The surface covered by the binder was a largely hydrophobic patch, made of helices, loops and a little strand, on a polyhydroxyalkanoic acid system protein from Planctomycetota. The binder was an 86-residue helical miniprotein. Every verdict on binding below comes from a prediction, and the structures too were computed rather than measured.

The target sequence was: MAPLEVRIPHSLETDEIRRRLDQAVTVAREQYASQSGPIAAEWKGDEMHVTVSPMGMKVQASVTVQPKEVLVSVKLPLAATFFSGTIKQNIQEKLTGLLDPAGAKGLS

The starting binder was: SKKEEYFEELKKIKKAVEELKKVVEKKVKESKDEEIKKKVIKILEFAEAGFLVLSLPFFLGNVGYLEEVKEHRKLVKELIEEVKKL

The two are predicted to dock like this:
């Protein structure tokens, strides 16, 4: 199983990145609480380990906070690699917006 | 709305994939041909992967792949019939 990896550059302090990621999880839980499945998110050091269950299909991802970039790694079944460009683009767009120095408030 | 339509199509894919899974499991249990078993398992894996990939944009707030969702639903229904023939 090859993970899908996306790197998103940022110019923020790591504490601010962590705060924005925590806020994004809270917003996502509120928006999807009734539709699909719980969002599990837990910090282990500089890595946020996320589990989501879109349509009942468990997906595991990690978000690693580094000084100049955030690394998103998503565990996907091998057959999904044919579709990985679409997933990469969606993650890139979402997190680039989240990590914009002008503010996380444009996320909602 | 487009969001509601997208979600309804995803639910139809889920139901179709569950049906495909049952047909594949039956074929794997009954077949003596290892190449057929491998083929139908890969067919199921492909159908599940497409379903997962098309579900993720919805979760990220993007409903721009509605046509792709509809095409995958059609493909899964065709794959059900193909597995039955094997």
């Amino acid at each position: 199983m090859a993970p899908l990896e996306v790197r998103i550059p940022h110019s923020l302090e790591t504490d601010e990145i962590r705060r924005r990621l925590d806020q994004a999880v809270t917003v996502a839980r509120e928006q999807y609480a009734s539709q699909s499945g719980p969002i599990a998110a837990e910090w282990k050091g500089d890595e946020m380990h996320v589990t989501v269950s879109p349509m009942g299909m468990k997906v595991q991802a990690s978000v690693t906070v580094q000084p100049k970039e955030v690394l998103v790694s998503v565990k996907l079944p091998l057959a999904a690699t044919f579709f990985s460009g679409t997933i990469k683009q969606n993650i890139q767009e979402k997190l680039t917006g989240l990590l914009d120095p002008a503010g996380a408030k444009g996320l909602s | 709305s487009k969001k509601e339509e997208y979600f309804e199509e995803l639910k139809k894919i889920k139901k179709a994939v569950e049906e495909l899974k049952k047909v594949v499991e039956k074929k794997v249990k009954e077949s003596k041909d290892e190449e057929i078993k491998k083929k139908v398992i890969k067919i199921l894996e492909f159908a599940e992967a497409g379903f997962l990939v098309l579900s993720l944009p919805f979760f990220l707030g993007n409903v721009g792949y509605l046509e792709e969702v509809k095409e995958h639903r059609k493909l899964v229904k065709e794959l059900i019939e193909e597995v039955k023939k094997l």

The binder's second helix made most of the contacts, lying across the target's loop methionines, M55 and M57, and its helical residues F83, I87 and N90. The binder's first helix also reached target M55, and the loop after the second helix hydrogen-bonded to target N90.

The first design combined S to L at position 55 with V to A at position 69, and honestly, the double mutant looked like an improvement in the prediction. In the second helix, the serine had only grazed target P54, M55 and M57, whereas the leucine settled against them. Binder K14 also gained contact with target M55 and binder L60 with target I91, although binder L52 lost target V59. Position 69, in the third helix, had no consistent contact with either side chain. A greasy residue filling a greasy patch seemed the likelier explanation, but the mutations were never separated. Both were carried forward.

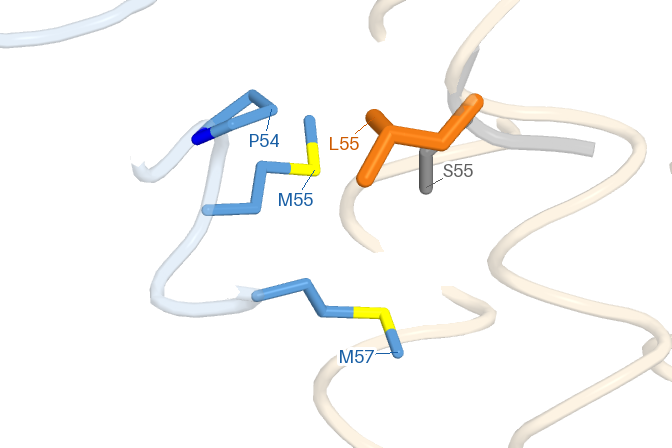
S to L at position 55 beside target P54, M55 and M57, with the old side chain in gray, the new one in orange and target residues in blue. Dashes in these pictures mark polar contacts in a single prediction; the description keeps to bonds found in a majority of the models.

As a variant of the best design so far, V to I at position 23 was predicted to bind about equally well. Neither side chain at this first-helix position had a lasting contact with the target, so an extra methylene presumably had little to offer. The valine stayed.

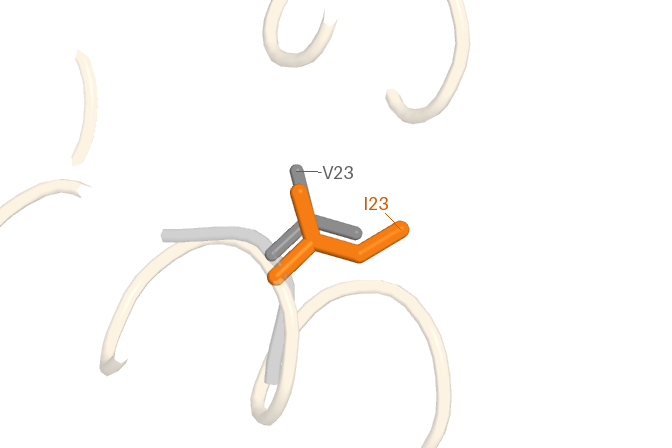
V to I at position 23, with no target residue close enough to draw.

The likely effect of L to G at position 56 was that binding got much weaker. The leucine had reached from the second helix to target V59 and I87, and with glycine the binder could not be placed reliably. Glycine removes the hydrophobic side chain and also tends to loosen a helix, and either could have mattered. The leucine was retained.

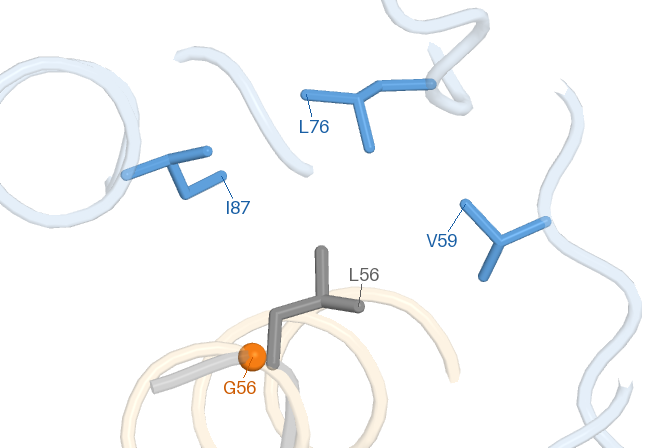
L to G at position 56, with target V59, L76 and I87.

The next design paired L to P at position 55 with F to Y at position 58, and it looked like a large step backward in the prediction. The leucine had rested against target P54, M55 and M57, while the neighboring phenylalanine had lightly brushed target Y32 and Q35. Afterward there was no trustworthy binding arrangement. I would suspect the proline, which lacks the amide hydrogen that a helix uses for hydrogen bonding, but the tyrosine was not tested alone. Neither mutation was kept.

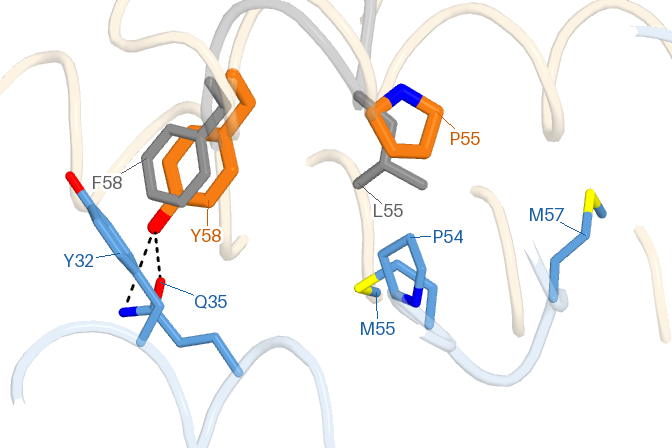
L to P at position 55 and F to Y at position 58, with target Y32, Q35, P54, M55 and M57.

With E to D at position 48 and F to D at position 51, the design was predicted to be a far weaker binder. Both sat in the second helix, where the glutamate had skimmed target M57 and the phenylalanine had lain against target M55 and M57. The mutant's placement was too uncertain to read contacts from. Burying a carboxylate against methionines is costly, and aspartate is a poor helix former, so either mutation may have contributed. Both were dropped.

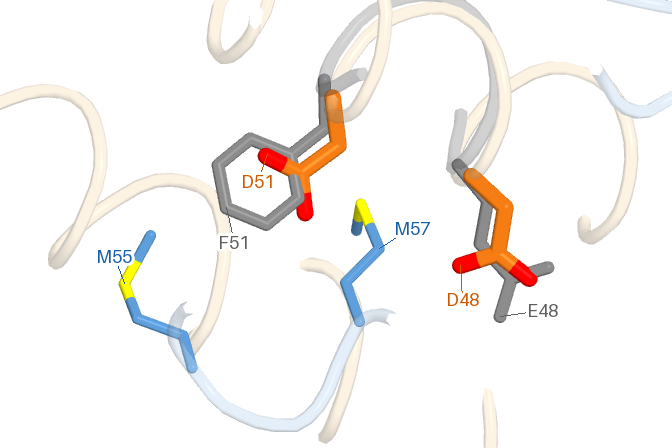
F to D at position 51 and E to D at position 48, with target M55 and M57.

The expected effect of F to V at position 7 was weaker binding. From the first helix, the ring had spanned target Q35 and M55, whereas valine kept only a glancing contact with Q35. The shorter side chain apparently could not bridge the gap to the methionine, and the phenylalanine stayed.

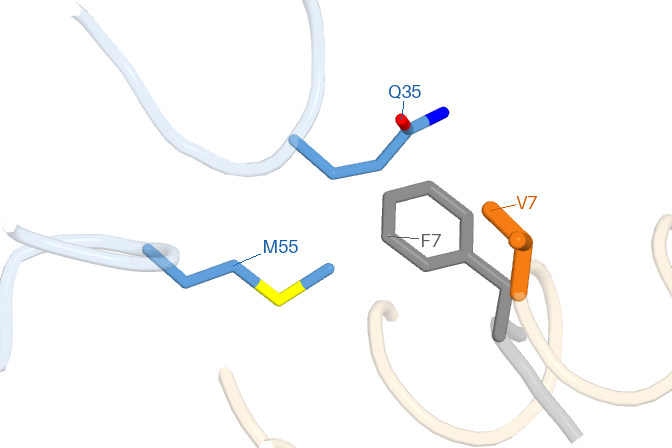
F to V at position 7, with target Q35 and M55.

Honestly, the mutant with F to V at position 59 looked like a wash in the prediction. Near the end of the second helix, the phenylalanine had touched target Y32, Q35, S36 and P54, and valine held on to P54 alone. The contacts did not explain why that loss cost so little. The best design so far kept its phenylalanine.

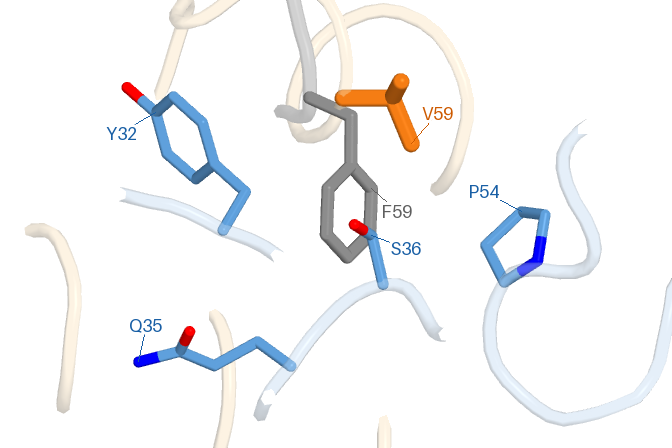
F to V at position 59, with target Y32, Q35, S36 and P54.

As a variant of the best design so far, P to V at position 57 was a stronger binder by prediction. Both side chains leaned against target N90, so the contact changes lay elsewhere. Binder K3 gained a hydrogen bond to the backbone of target Q31 and a contact with target Y32, and binder F46 reached target F82, while binder L56 lost target I87. Taking a proline out of the second helix may have let the binder seat itself a little differently. The valine was carried forward.

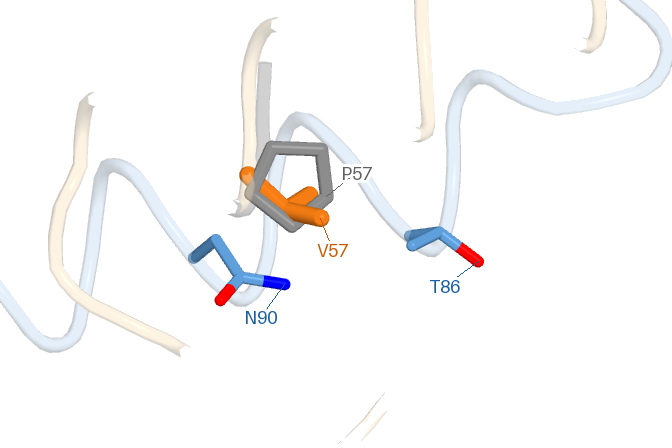
P to V at position 57, with target T86 and N90.

The likely effect of K to E at position 38 was that binding got neither stronger nor weaker. This second-helix position made no persistent contact before or after, which probably explained why even a charge reversal passed unnoticed. The lysine remained.

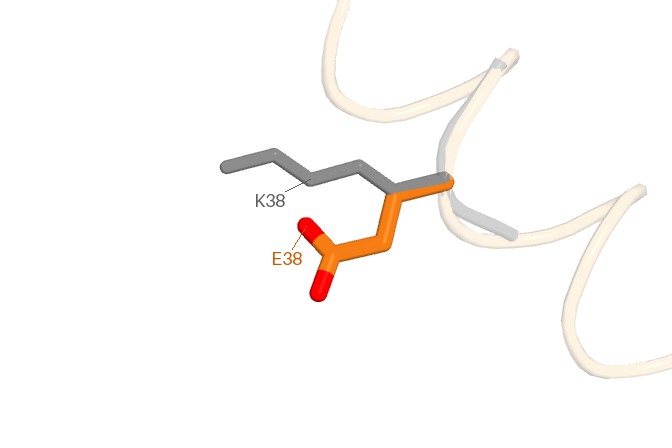
K to E at position 38, with no target residue near enough to show.

The mutant with L to W at position 10 looked like a major step backward in the prediction. The leucine, in the first helix, had nestled against target M55, but tryptophan merely brushed target Q35. Binder F7 also lost M55, and binder K3 lost its hold on target Q31 and Y32. Binder L52 regaining target V59 did not compensate. The bulky indole seemed to have disturbed the fit of the first helix, and it was not kept.

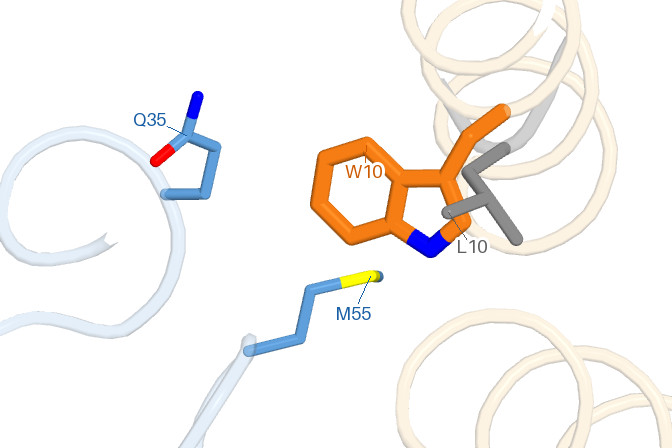
L to W at position 10, with target Q35 and M55.

Set against the best design so far, V to F at position 53 was predicted to bind more strongly. Like the valine, the ring lay between the binder's second helix and target F83, T86 and I87. Binder F46 and A49 lost contact with F83, and the hydrogen bond from binder K3 disappeared, so the gain did not come from new partners. More likely the larger side chain covered the same ones more fully. It was carried forward.

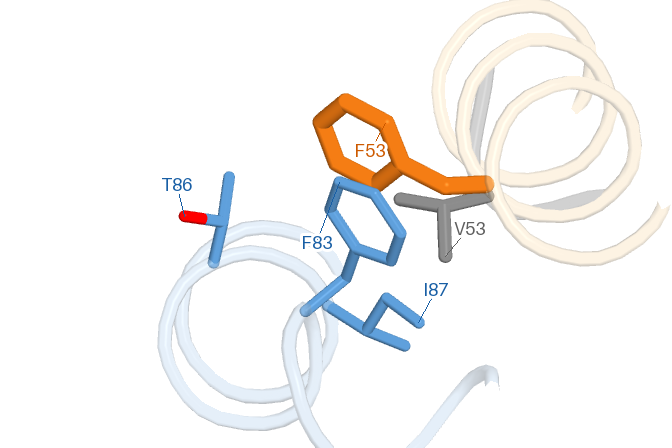
V to F at position 53, with target F83, T86 and I87.

The likely effect of F to L at position 51 was that binding got stronger. The phenylalanine had touched target M55 and M57, and leucine kept only M57. Around M55, binder L10 fell away, but binder K11 moved in and binder K14 hydrogen-bonded to its backbone. Binder K3 also recovered its bond to target Q31. My reading was that a smaller, still hydrophobic side chain left room for the first helix to engage the target's loop. This became the best design so far.

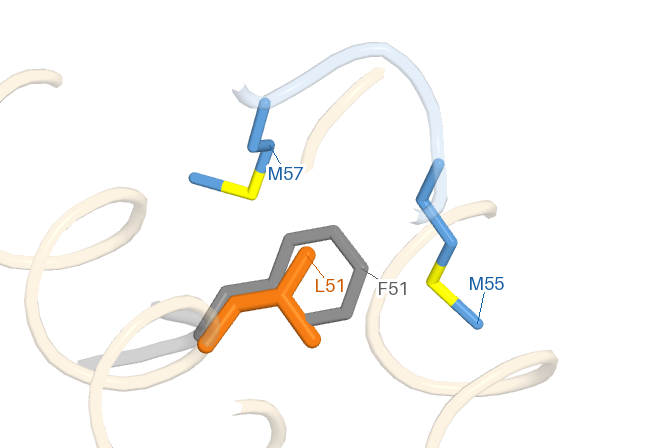
F to L at position 51, with target M55 and M57.

The mutant with F to V at position 53 looked like a step backward in the prediction. This reversal, now with leucine at binder position 51, kept target F83 and I87 but gave up T86. Binder K11 also lost target M55, and binder L56 lost target I87. The ring had therefore been favored in both backgrounds, probably for its fuller coverage, and it stayed.

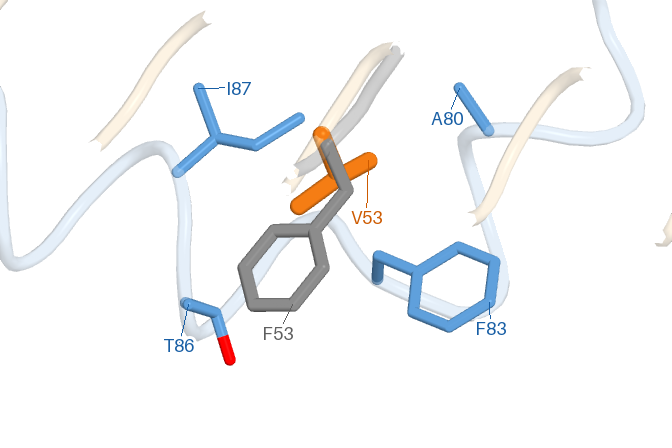
F to V at position 53, with target A80, F83, T86 and I87.

The design with E to A at position 45 and E to M at position 48 was computed to be a much weaker binder. These second-helix glutamates had only skirted target A79 and M57, respectively. In the mutant the whole binder shifted, putting the alanine against target M57 and the methionine against target Q35, S36 and P54. Binder K3 and K14 lost their hydrogen bonds, and binder K11 left target M55. Making this polar edge greasy may have encouraged a different, poorer fit, though neither mutation could be singled out. Both glutamates were retained.

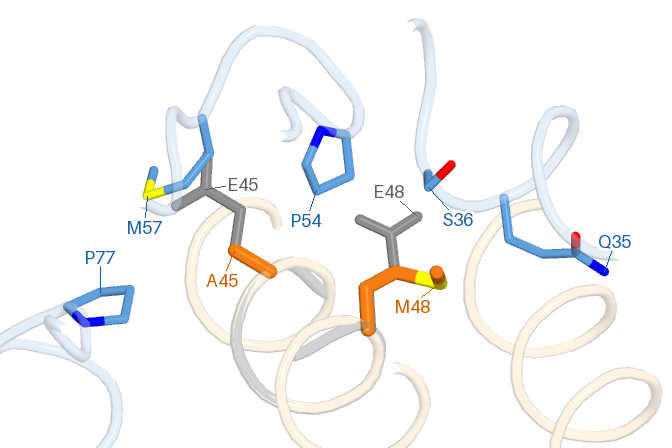
E to M at position 48 and E to A at position 45, with the old binder laid onto the new pose and target Q35, S36, P54, M57 and P77 drawn.

The expected effect of L to Q at position 56 was far weaker binding. Leucine had fitted against target V59 and I87, while glutamine made only faint contact with those and with target V74 and L76, none of which offered its amide a side-chain partner. Glutamine suits a helix well, so together with the glycine result this suggested a need for hydrophobic bulk. The leucine stayed.

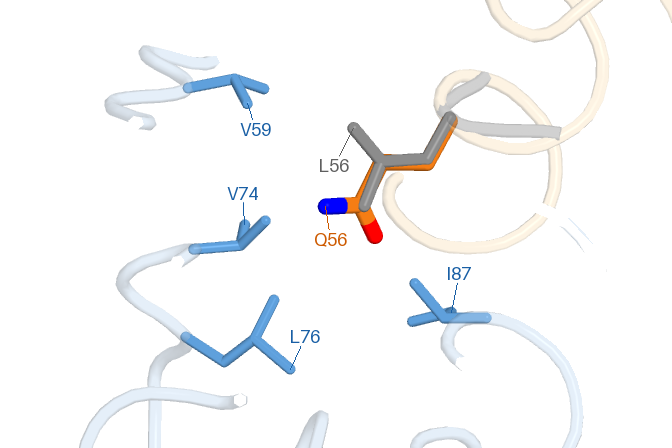
L to Q at position 56, with target V59, V74, L76 and I87.

Honestly, the mutant with L to R at position 60 looked like a severe step backward in the prediction. At the end of the second helix, leucine had lain against target N90, I91 and K94, and with arginine no dependable complex emerged. A positive charge beside that isoleucine and lysine was plausibly both hard to bury and repelled. The mutation was discarded.

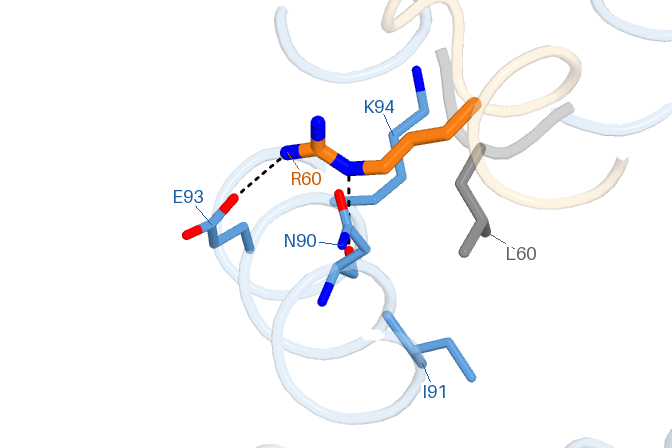
L to R at position 60, with target N90, I91, E93 and K94.

The best design overall was the one that introduced F to L at position 51. It also carried V to F at position 53, S to L at position 55, P to V at position 57 and V to A at position 69. It was predicted to bind far better than the starting design, with a confidently modelled interface.

Its sequence was: SKKEEYFEELKKIKKAVEELKKVVEKKVKESKDEEIKKKVIKILEFAEAGLLFLLLVFFLGNVGYLEEAKEHRKLVKELIEEVKKL

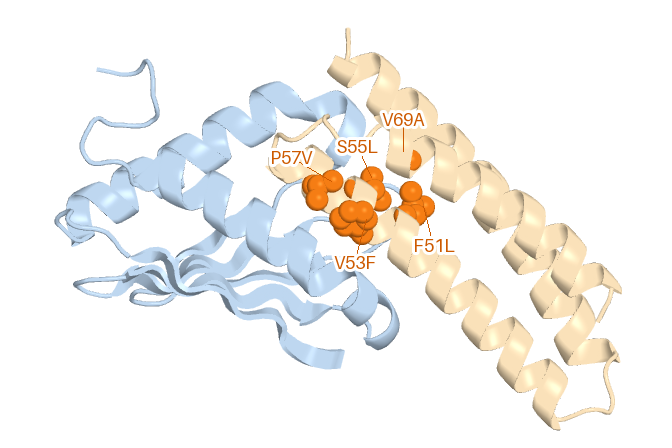
The whole final complex, with the target in pale blue, the binder in pale orange and side chains that differ from the start as orange spheres.

For this target, the predictions favored a hydrophobic face on the binder's second helix, with each side chain sized to its site. That meant leucine at 56 against target V59 and I87, leucine at 60 against target I91 and K94, and phenylalanine at 53 over target F83, T86 and I87. Leucine was preferred to phenylalanine at 51, and valine to proline at 57. Leucine at 55 suited the target's methionine loop, although its benefit was never isolated. On the first helix, the predictions favored phenylalanine at 7 and leucine at 10, with lysines at 3 and 14 bonding to the target's backbone, while binder N62 and Y65 held target N90. They tolerated the swaps tried at 23, 38 and 59. They argued against glycine or glutamine at 56, arginine at 60, valine at 7 and tryptophan at 10, and, less certainly because the mutations came in pairs, against proline at 55, aspartate at 51 and greasy replacements for the glutamates at 45 and 48.